# Mutating a minibinder against a VOC domain-containing protein from Leptolyngbyaceae

The target is a VOC domain-containing protein from Leptolyngbyaceae.

Target sequence: MAQNWSLNAVRVFVSDIENAKIFYCDLLGWVPKEDGRDKGFLLFEAGAVQLVVETVDVEAQQAWKLAGRFTGVSFEVDDVYALYESLVRKGVEFVSIPEAKDWGGVVASFVDPDRNGITIFSSAK

Starting minibinder: SRRRRERERAEELWLSLFFRHLKLLRERDAEGLYEVMKRELEVAVLIGDERLVELAREAVREMGGASDEEKIELAERYLKLYHRRRFQKR

Structure prediction before any mutation:
């Protein structure tokens, strides 16, 4: 009997949920669907998928190094160059300047306070 | 102090030039990139960052006789190196 698979969530692990709130909400401007900081998480809607920012369990961090990874999450945005400038002026650290790619997009990646890497993408302009 | 104020002004000018450089890359404006690189060299000297001076001087030298496409490539390479040196905390 085949199971129906639906992508529910992507999880991003952090060491300090209050620092994460400052970063994801105050600096990036994301509005949480649910602010569960008293329970160690922030829940965001990312289209049909949830993005959950949550504190890392000490045992799991020691075993798997869950915080401080390149997440593989990519957000489409209207203008990578404009967002890059805005975020750099707010002190967000980027891996590199925006790069136009041969396949026709522009990409840039930034890191959060735990050095989780997240990518932004837009059509080349 | 006077030295602190001077460094703050140089850093503000530098940041302004950095984003202008990025805009010119987006526009692929080779002549604008050559001009902004010469200004960035001047500012690197004022900041006193010997490595940035070396990088900027070499790039400007190479751009002096380069095609438009070569100018764009050289300016982009410089800005990537500059980003790594000035913005990354590693």
């Amino acid at each position: 009997m085949a199971q129906n698979w639906s992508l529910n969530a992507v999880r991003v692990f952090v060491s300090d949920i209050e620092n994460a709130k400052i970063f994801y909400c105050d600096l990036l401007g994301w509005v949480p669907k649910e602010d569960g900081r008293d329970k160690g998480f922030l829940l965001f809607e990312a289209g049909a998928v949830q993005l959950v920012v949550e504190t890392v369990d000490v045992e799991a961090q020691q075993a798997w190094k869950l915080a401080g990874r390149f997440t593989g999450v990519s957000f489409e945005v209207d203008d990578v160059y404009a967002l890059y400038e805005s975020l750099v002026r707010k002190g967000v650290e980027f891996v590199s300047i925006p790069e136009a790619k041969d396949w026709g997009g522009v990409v840039a990646s930034f890191v959060d306070p735990d050095r989780n890497g997240i990518t932004i993408f837009s059509s080349a302009k | 102090s006077r030295r602190r104020r001077e460094r703050e002004r140089a850093e503000e000018l530098w940041l302004s030039l950095f984003f202008r450089h990025l805009k010119l890359l987006r526009e692929r404006d080779a002549e604008g990139l050559y001009e902004v690189m010469k200004r960035e060299l001047e500012v690197a000297v004022l900041i006193g960052d010997e490595r940035l001076v070396e990088l900027a001087r070499e790039a400007v030298r190479e751009m002096g006789g380069a095609s438009d496409e070569e100018k764009i490539e050289l300016a982009e390479r410089y800005l990537k190196l500059y980003h790594r040196r000035r913005f990354q905390k590693r």

All structures and binding effects described here, however plausible, are computed rather than measured.

## Step 1: Leu22Met/Lys80Thr

Leu22Met/Lys80Thr is a far poorer predicted binder than the starting design, which serves as the template until a variant improves on it. In the template, Leu22 nestles against target Tyr81, Tyr84, Ile97 and Pro98, while Lys80 lies along target Ile97 and pairs with Glu99. The variant cannot be placed reliably, and the two mutations' effects cannot be separated.

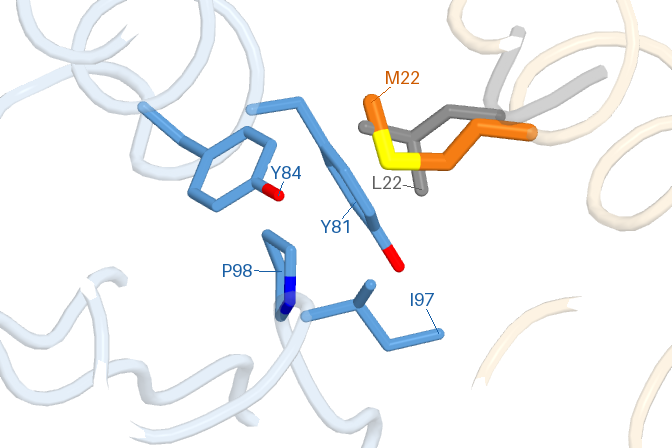
Leu22Met, with the old side chain gray, the new one orange, and target Tyr81, Tyr84, Ile97 and Pro98 blue. These views use one predicted model apiece and draw its polar contacts as dashes; the text goes by what most predictions agree on, which may be fewer bonds.

## Step 2: Arg26His/Lys80Asp/Phe87Tyr

Arg26His/Lys80Asp/Phe87Tyr is predicted to be strongly deleterious. The template's Arg26 forms a salt bridge with target Asp79 and leans on Tyr81, and its Phe87 covers target Val88. The new contacts are uncertain, but Asp80 might repel target Glu99.

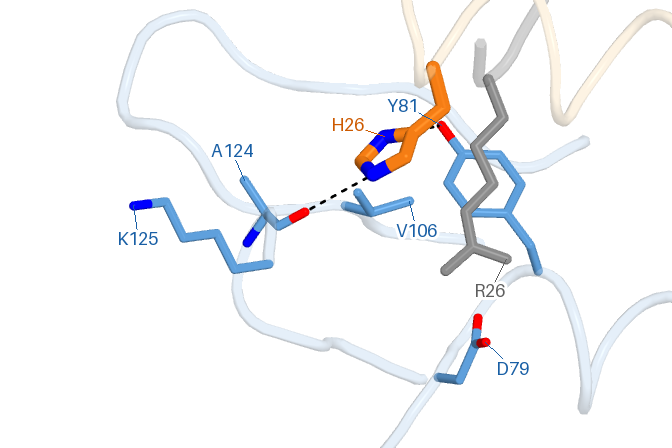
Arg26His near target Asp79 and Tyr81.

## Step 3: Leu22Asp/Arg26Gly/His83Ile

With Leu22Asp/Arg26Gly/His83Ile, the design is much less likely to bind, by the model, and finds no settled position. Any of the mutations could contribute: aspartate brings charge to a nonpolar patch, glycine tends to loosen helices, and isoleucine cannot reproduce the hydrogen bonds from binder His83 to target Tyr84 and the Phe94 backbone.

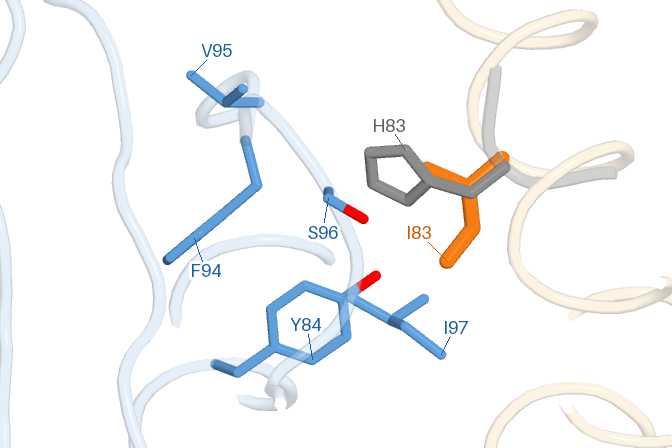
His83Ile, superposed on the template's pose, with target Tyr84 and Phe94 through Ile97.

## Step 4: Phe19Tyr/Arg26Lys

Phe19Tyr/Arg26Lys gives a much poorer predicted binder, although both mutations are conservative. Binder Phe19, on helix 1, normally sits among target Tyr84, Glu85, Val88 and Arg89, where an added hydroxyl may fit badly. Lys26 keeps the positive charge, but the variant's contacts are too uncertain to interpret.

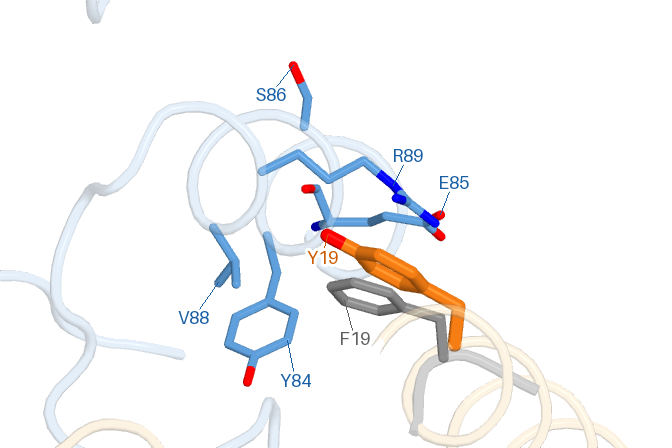
Phe19Tyr, overlaid on the template's pose, with target Tyr84, Glu85, Val88 and Arg89.

## Step 5: Phe19Tyr/Gln88Pro

The pair Phe19Tyr/Gln88Pro is also predicted to be highly deleterious, and yields no dependable complex. Proline replaces a glutamine that hydrogen-bonds to the backbone of target Val95, and it may distort the end of helix 4. Binder Tyr19, shared with the previous step, is another suspect.

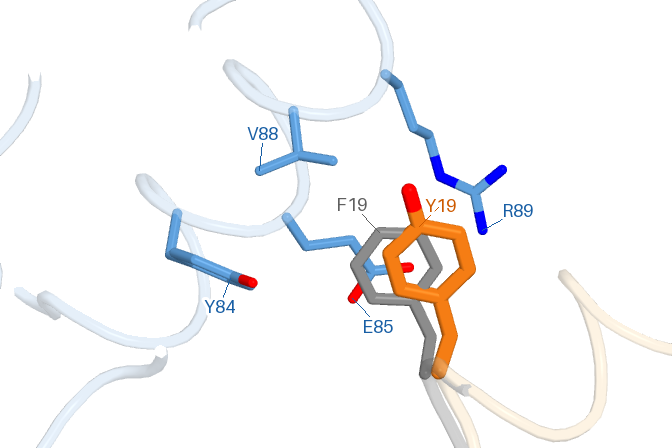
Phe19Tyr beside target Tyr84, Glu85, Val88 and Arg89.

## Step 6: Phe19His/Arg26Asp

By the model, Phe19His/Arg26Asp is far less likely to bind. Its placement is unresolved, so any explanation rests on the template. Histidine offers a smaller, more polar ring to target Tyr84 and Val88, while binder Asp26 would bring a like charge toward target Asp79.

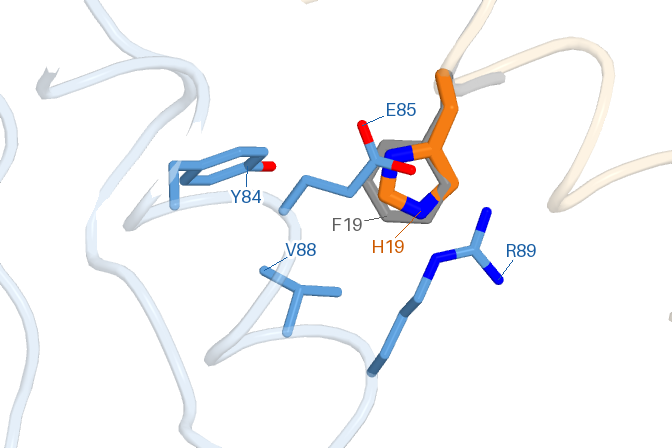
Phe19His, superposed on the template's pose, with target Tyr84, Glu85, Val88 and Arg89.

## Step 7: Phe19Tyr

Phe19Tyr alone is a far poorer predicted binder. The added hydroxyl is enough to leave the complex ill defined, perhaps because it crowds the site by target Tyr84 and Val88 or is buried without a partner. This mutation could by itself account for steps 4 and 5.

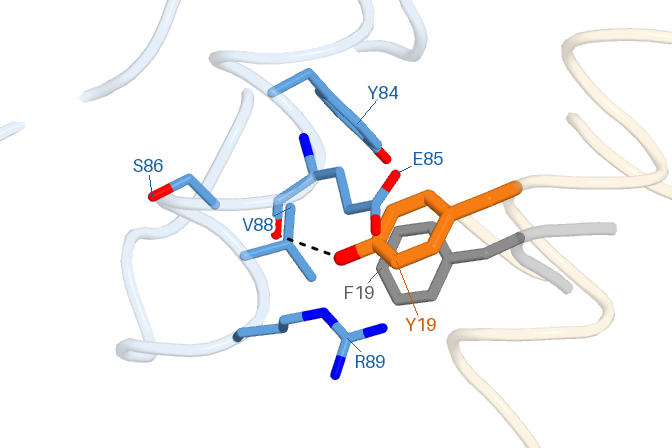
Phe19Tyr against target Tyr84, Glu85, Ser86, Val88 and Arg89.

## Step 8: His83Ile

On its own, His83Ile is predicted to be deleterious, though less severely than the combination in step 3. Binder His83, on helix 4, fits against target Tyr84, Phe94, Ser96 and Ile97, combining packing with hydrogen bonding. Isoleucine gives no trustworthy arrangement, suggesting that nonpolar bulk cannot replace the flat, polar ring.

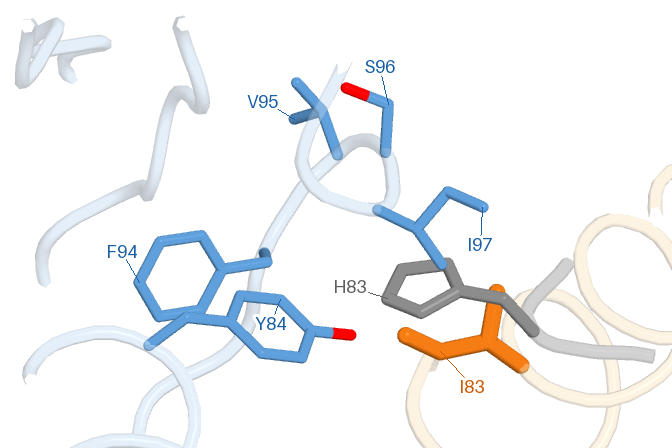
His83Ile with target Tyr84 and Phe94 through Ile97.

## Step 9: Leu22Ala/Leu25His/Leu79Phe

Leu22Ala/Leu25His/Leu79Phe leaves the design much less likely to bind, by the model. These binder leucines converge on target Ile97, although Leu25 only grazes it. Making one smaller, one polar and one larger plausibly spoils their joint fit, but the resulting geometry is uncertain.

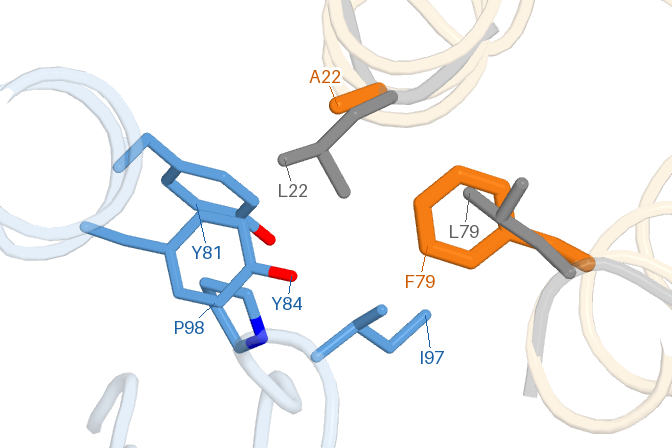
Leu22Ala and Leu79Phe, overlaid on the template's pose, with target Tyr81, Tyr84, Ile97 and Pro98.

## Step 10: Phe19Tyr/Arg61Glu

Phe19Tyr/Arg61Glu is predicted to be strongly deleterious, again without a clear binding mode. Binder Arg61, on helix 3, has no persistent contact with the target, and reversing its charge does not rescue Tyr19. The starting design remains the template.

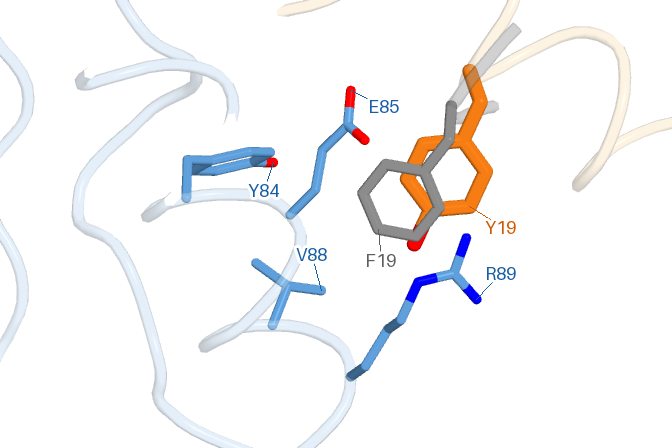
Phe19Tyr next to target Tyr84, Glu85, Val88 and Arg89.

## Step 11: Arg86Met

Arg86Met produces a far better predicted binder and becomes the template. The contacts do not explain this, since neither side chain consistently meets the target. Removing a charge from the strongly basic end of helix 4 might steady it.

Elsewhere, binder Leu22 loses contact with target Ile97, and binder Arg26 loses its salt bridge to target Asp79. Both interactions therefore appear dispensable.

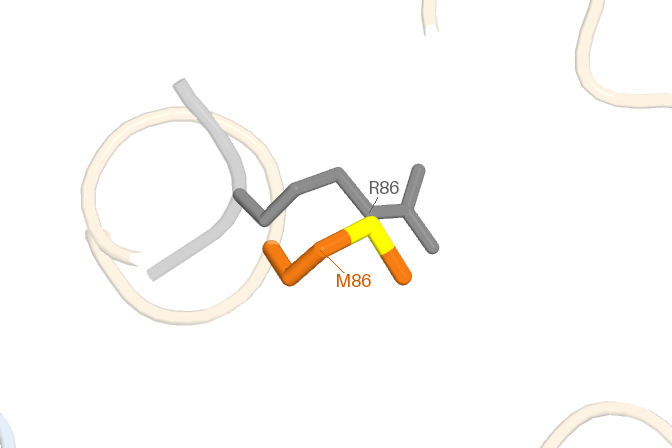
Arg86Met, with no target residue near enough to show.

## Step 12: Arg26Phe

Against the new template, Arg26Phe is less likely to bind, by the model, and is set aside. Phenylalanine rests on target Tyr81 as arginine does, and binder Leu22 even regains target Ile97, so the contacts offer no clear cause. The position may prefer a flexible side chain with a solvated tip.

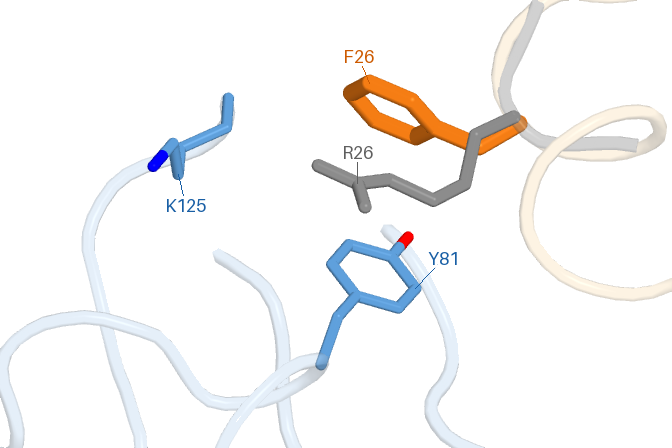
Arg26Phe with target Tyr81 and Lys125.

## Step 13: Leu15Val/Phe87Gln

Leu15Val/Phe87Gln is predicted to be highly deleterious and is not kept. The shorter Val15 gives up leucine's contact with target Arg89. Binder Gln87 trades aromatic packing against target Val88 for a hydrogen bond to the Phe94 backbone.

Binder Gln88 also loses its bond to target Val95, and binder Glu76 approaches the like-charged target Glu99. The new hydrogen bond apparently cannot offset these combined changes.

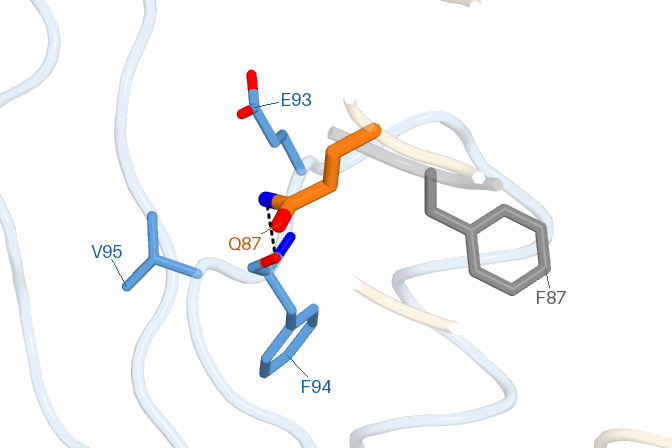
Phe87Gln, with the old binder superposed on the new pose, beside target Glu93, Phe94 and Val95.

## Step 14: Gln88Ile

Gln88Ile is predicted to be beneficial and joins Met86 in the template. Glutamine lies against target Glu93 and hydrogen-bonds to the Val95 backbone, whereas isoleucine only brushes target Glu93, Phe94 and Val95. Lighter contact does not readily explain the gain, though a less flexible, nonpolar side chain may be cheaper to desolvate and hold beside this loop.

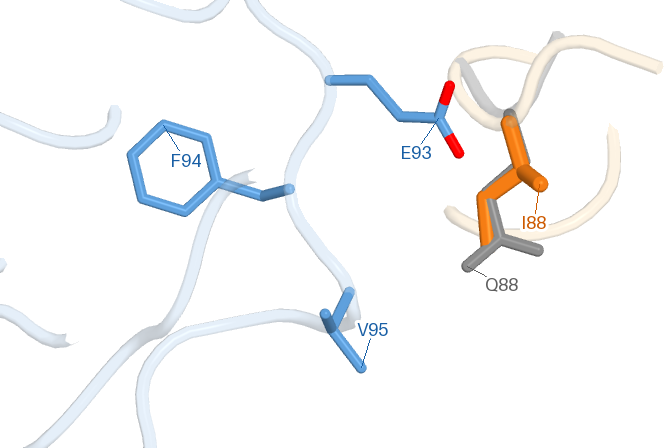
Gln88Ile alongside target Glu93, Phe94 and Val95.

## Step 15: Ser16Asp/Leu46Glu

With Ser16Asp/Leu46Glu, the design is more likely to bind, by the model, and both mutations are carried forward. Binder Ser16 scarcely reaches target Arg89, but Asp16 forms a salt bridge with it. Binder position 46, on helix 2, makes no lasting target contact in either form. The charge pair is the likelier explanation, although no variant isolates it.

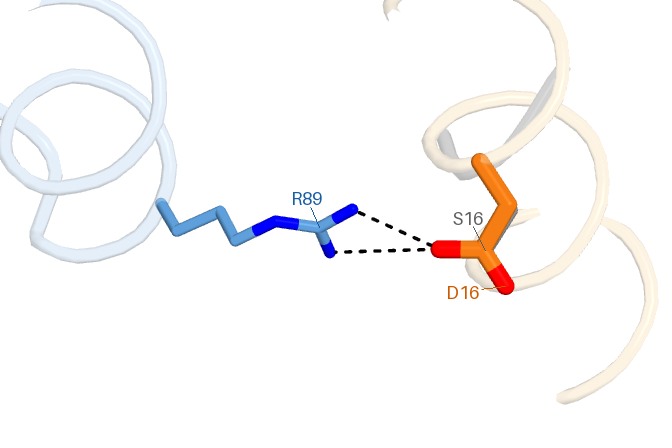
Ser16Asp with target Arg89.

## Step 16: Leu15Ile/Arg85His/Lys89Glu

Leu15Ile/Arg85His/Lys89Glu is a better predicted binder and is adopted. Ile15 meets target Arg89 more lightly than leucine does, and binder position 85 has no stable target partner before or after. Binder Glu89 gives up the packing and main-chain hydrogen bond that Lys89 makes with target Glu93.

These losses do not account for the improvement. Reduced positive charge on helix 4 may help, as proposed for Arg86Met, but no single mutation can be credited.

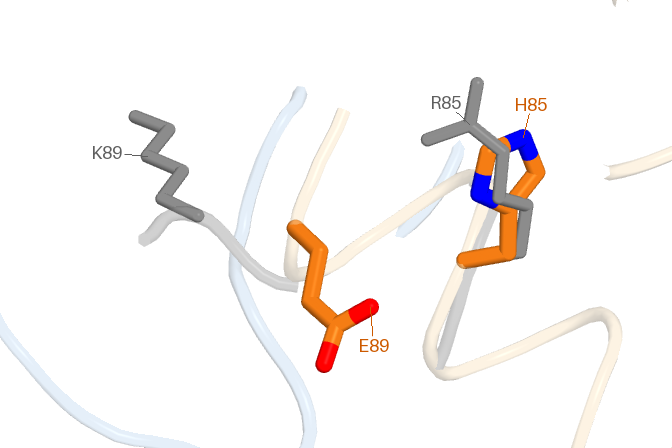
Lys89Glu and Arg85His, with the old binder overlaid on the new pose and no target residue close enough to draw.

## The resulting design

The best design overall carries Leu15Ile/Ser16Asp/Leu46Glu/Arg85His/Arg86Met/Gln88Ile/Lys89Glu. It is a far better predicted binder than the starting design, with a confidently modelled interface.

Its sequence: SRRRRERERAEELWIDLFFRHLKLLRERDAEGLYEVMKRELEVAVEIGDERLVELAREAVREMGGASDEEKIELAERYLKLYHRHMFIER

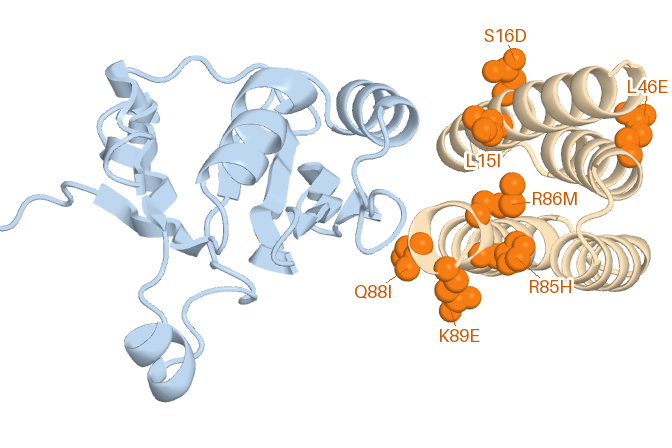
The whole complex, with the target pale blue, the binder pale orange and the mutated side chains as orange spheres.

## What the target asks of a binder

The predictions favor a binder whose helices 1 and 4 cover the target's helix from Tyr81 to Arg89 and its loop from Glu93 to Pro98. The clearest preferences are phenylalanine at binder position 19, against target Tyr84 and Val88, and histidine at 83, hydrogen-bonded to target Tyr84 and the Phe94 backbone. Binder Phe18, Leu22, Leu79, Phe87 and the Lys80 side chain complete the packing, though none is tested alone.

Around this core, the predictions favor arginine over phenylalanine at binder position 26, methionine at 86 and isoleucine at 88. More tentatively, they favor an acid at 16 facing target Arg89 and less positive charge at the end of helix 4. They argue against a hydroxyl on ring 19, isoleucine at 83 and, from combined mutations only, small or polar replacements for the packing residues. Peripheral salt bridges and hydrogen bonds need not all be preserved, because predicted binding can improve as some are lost while the central contacts hold.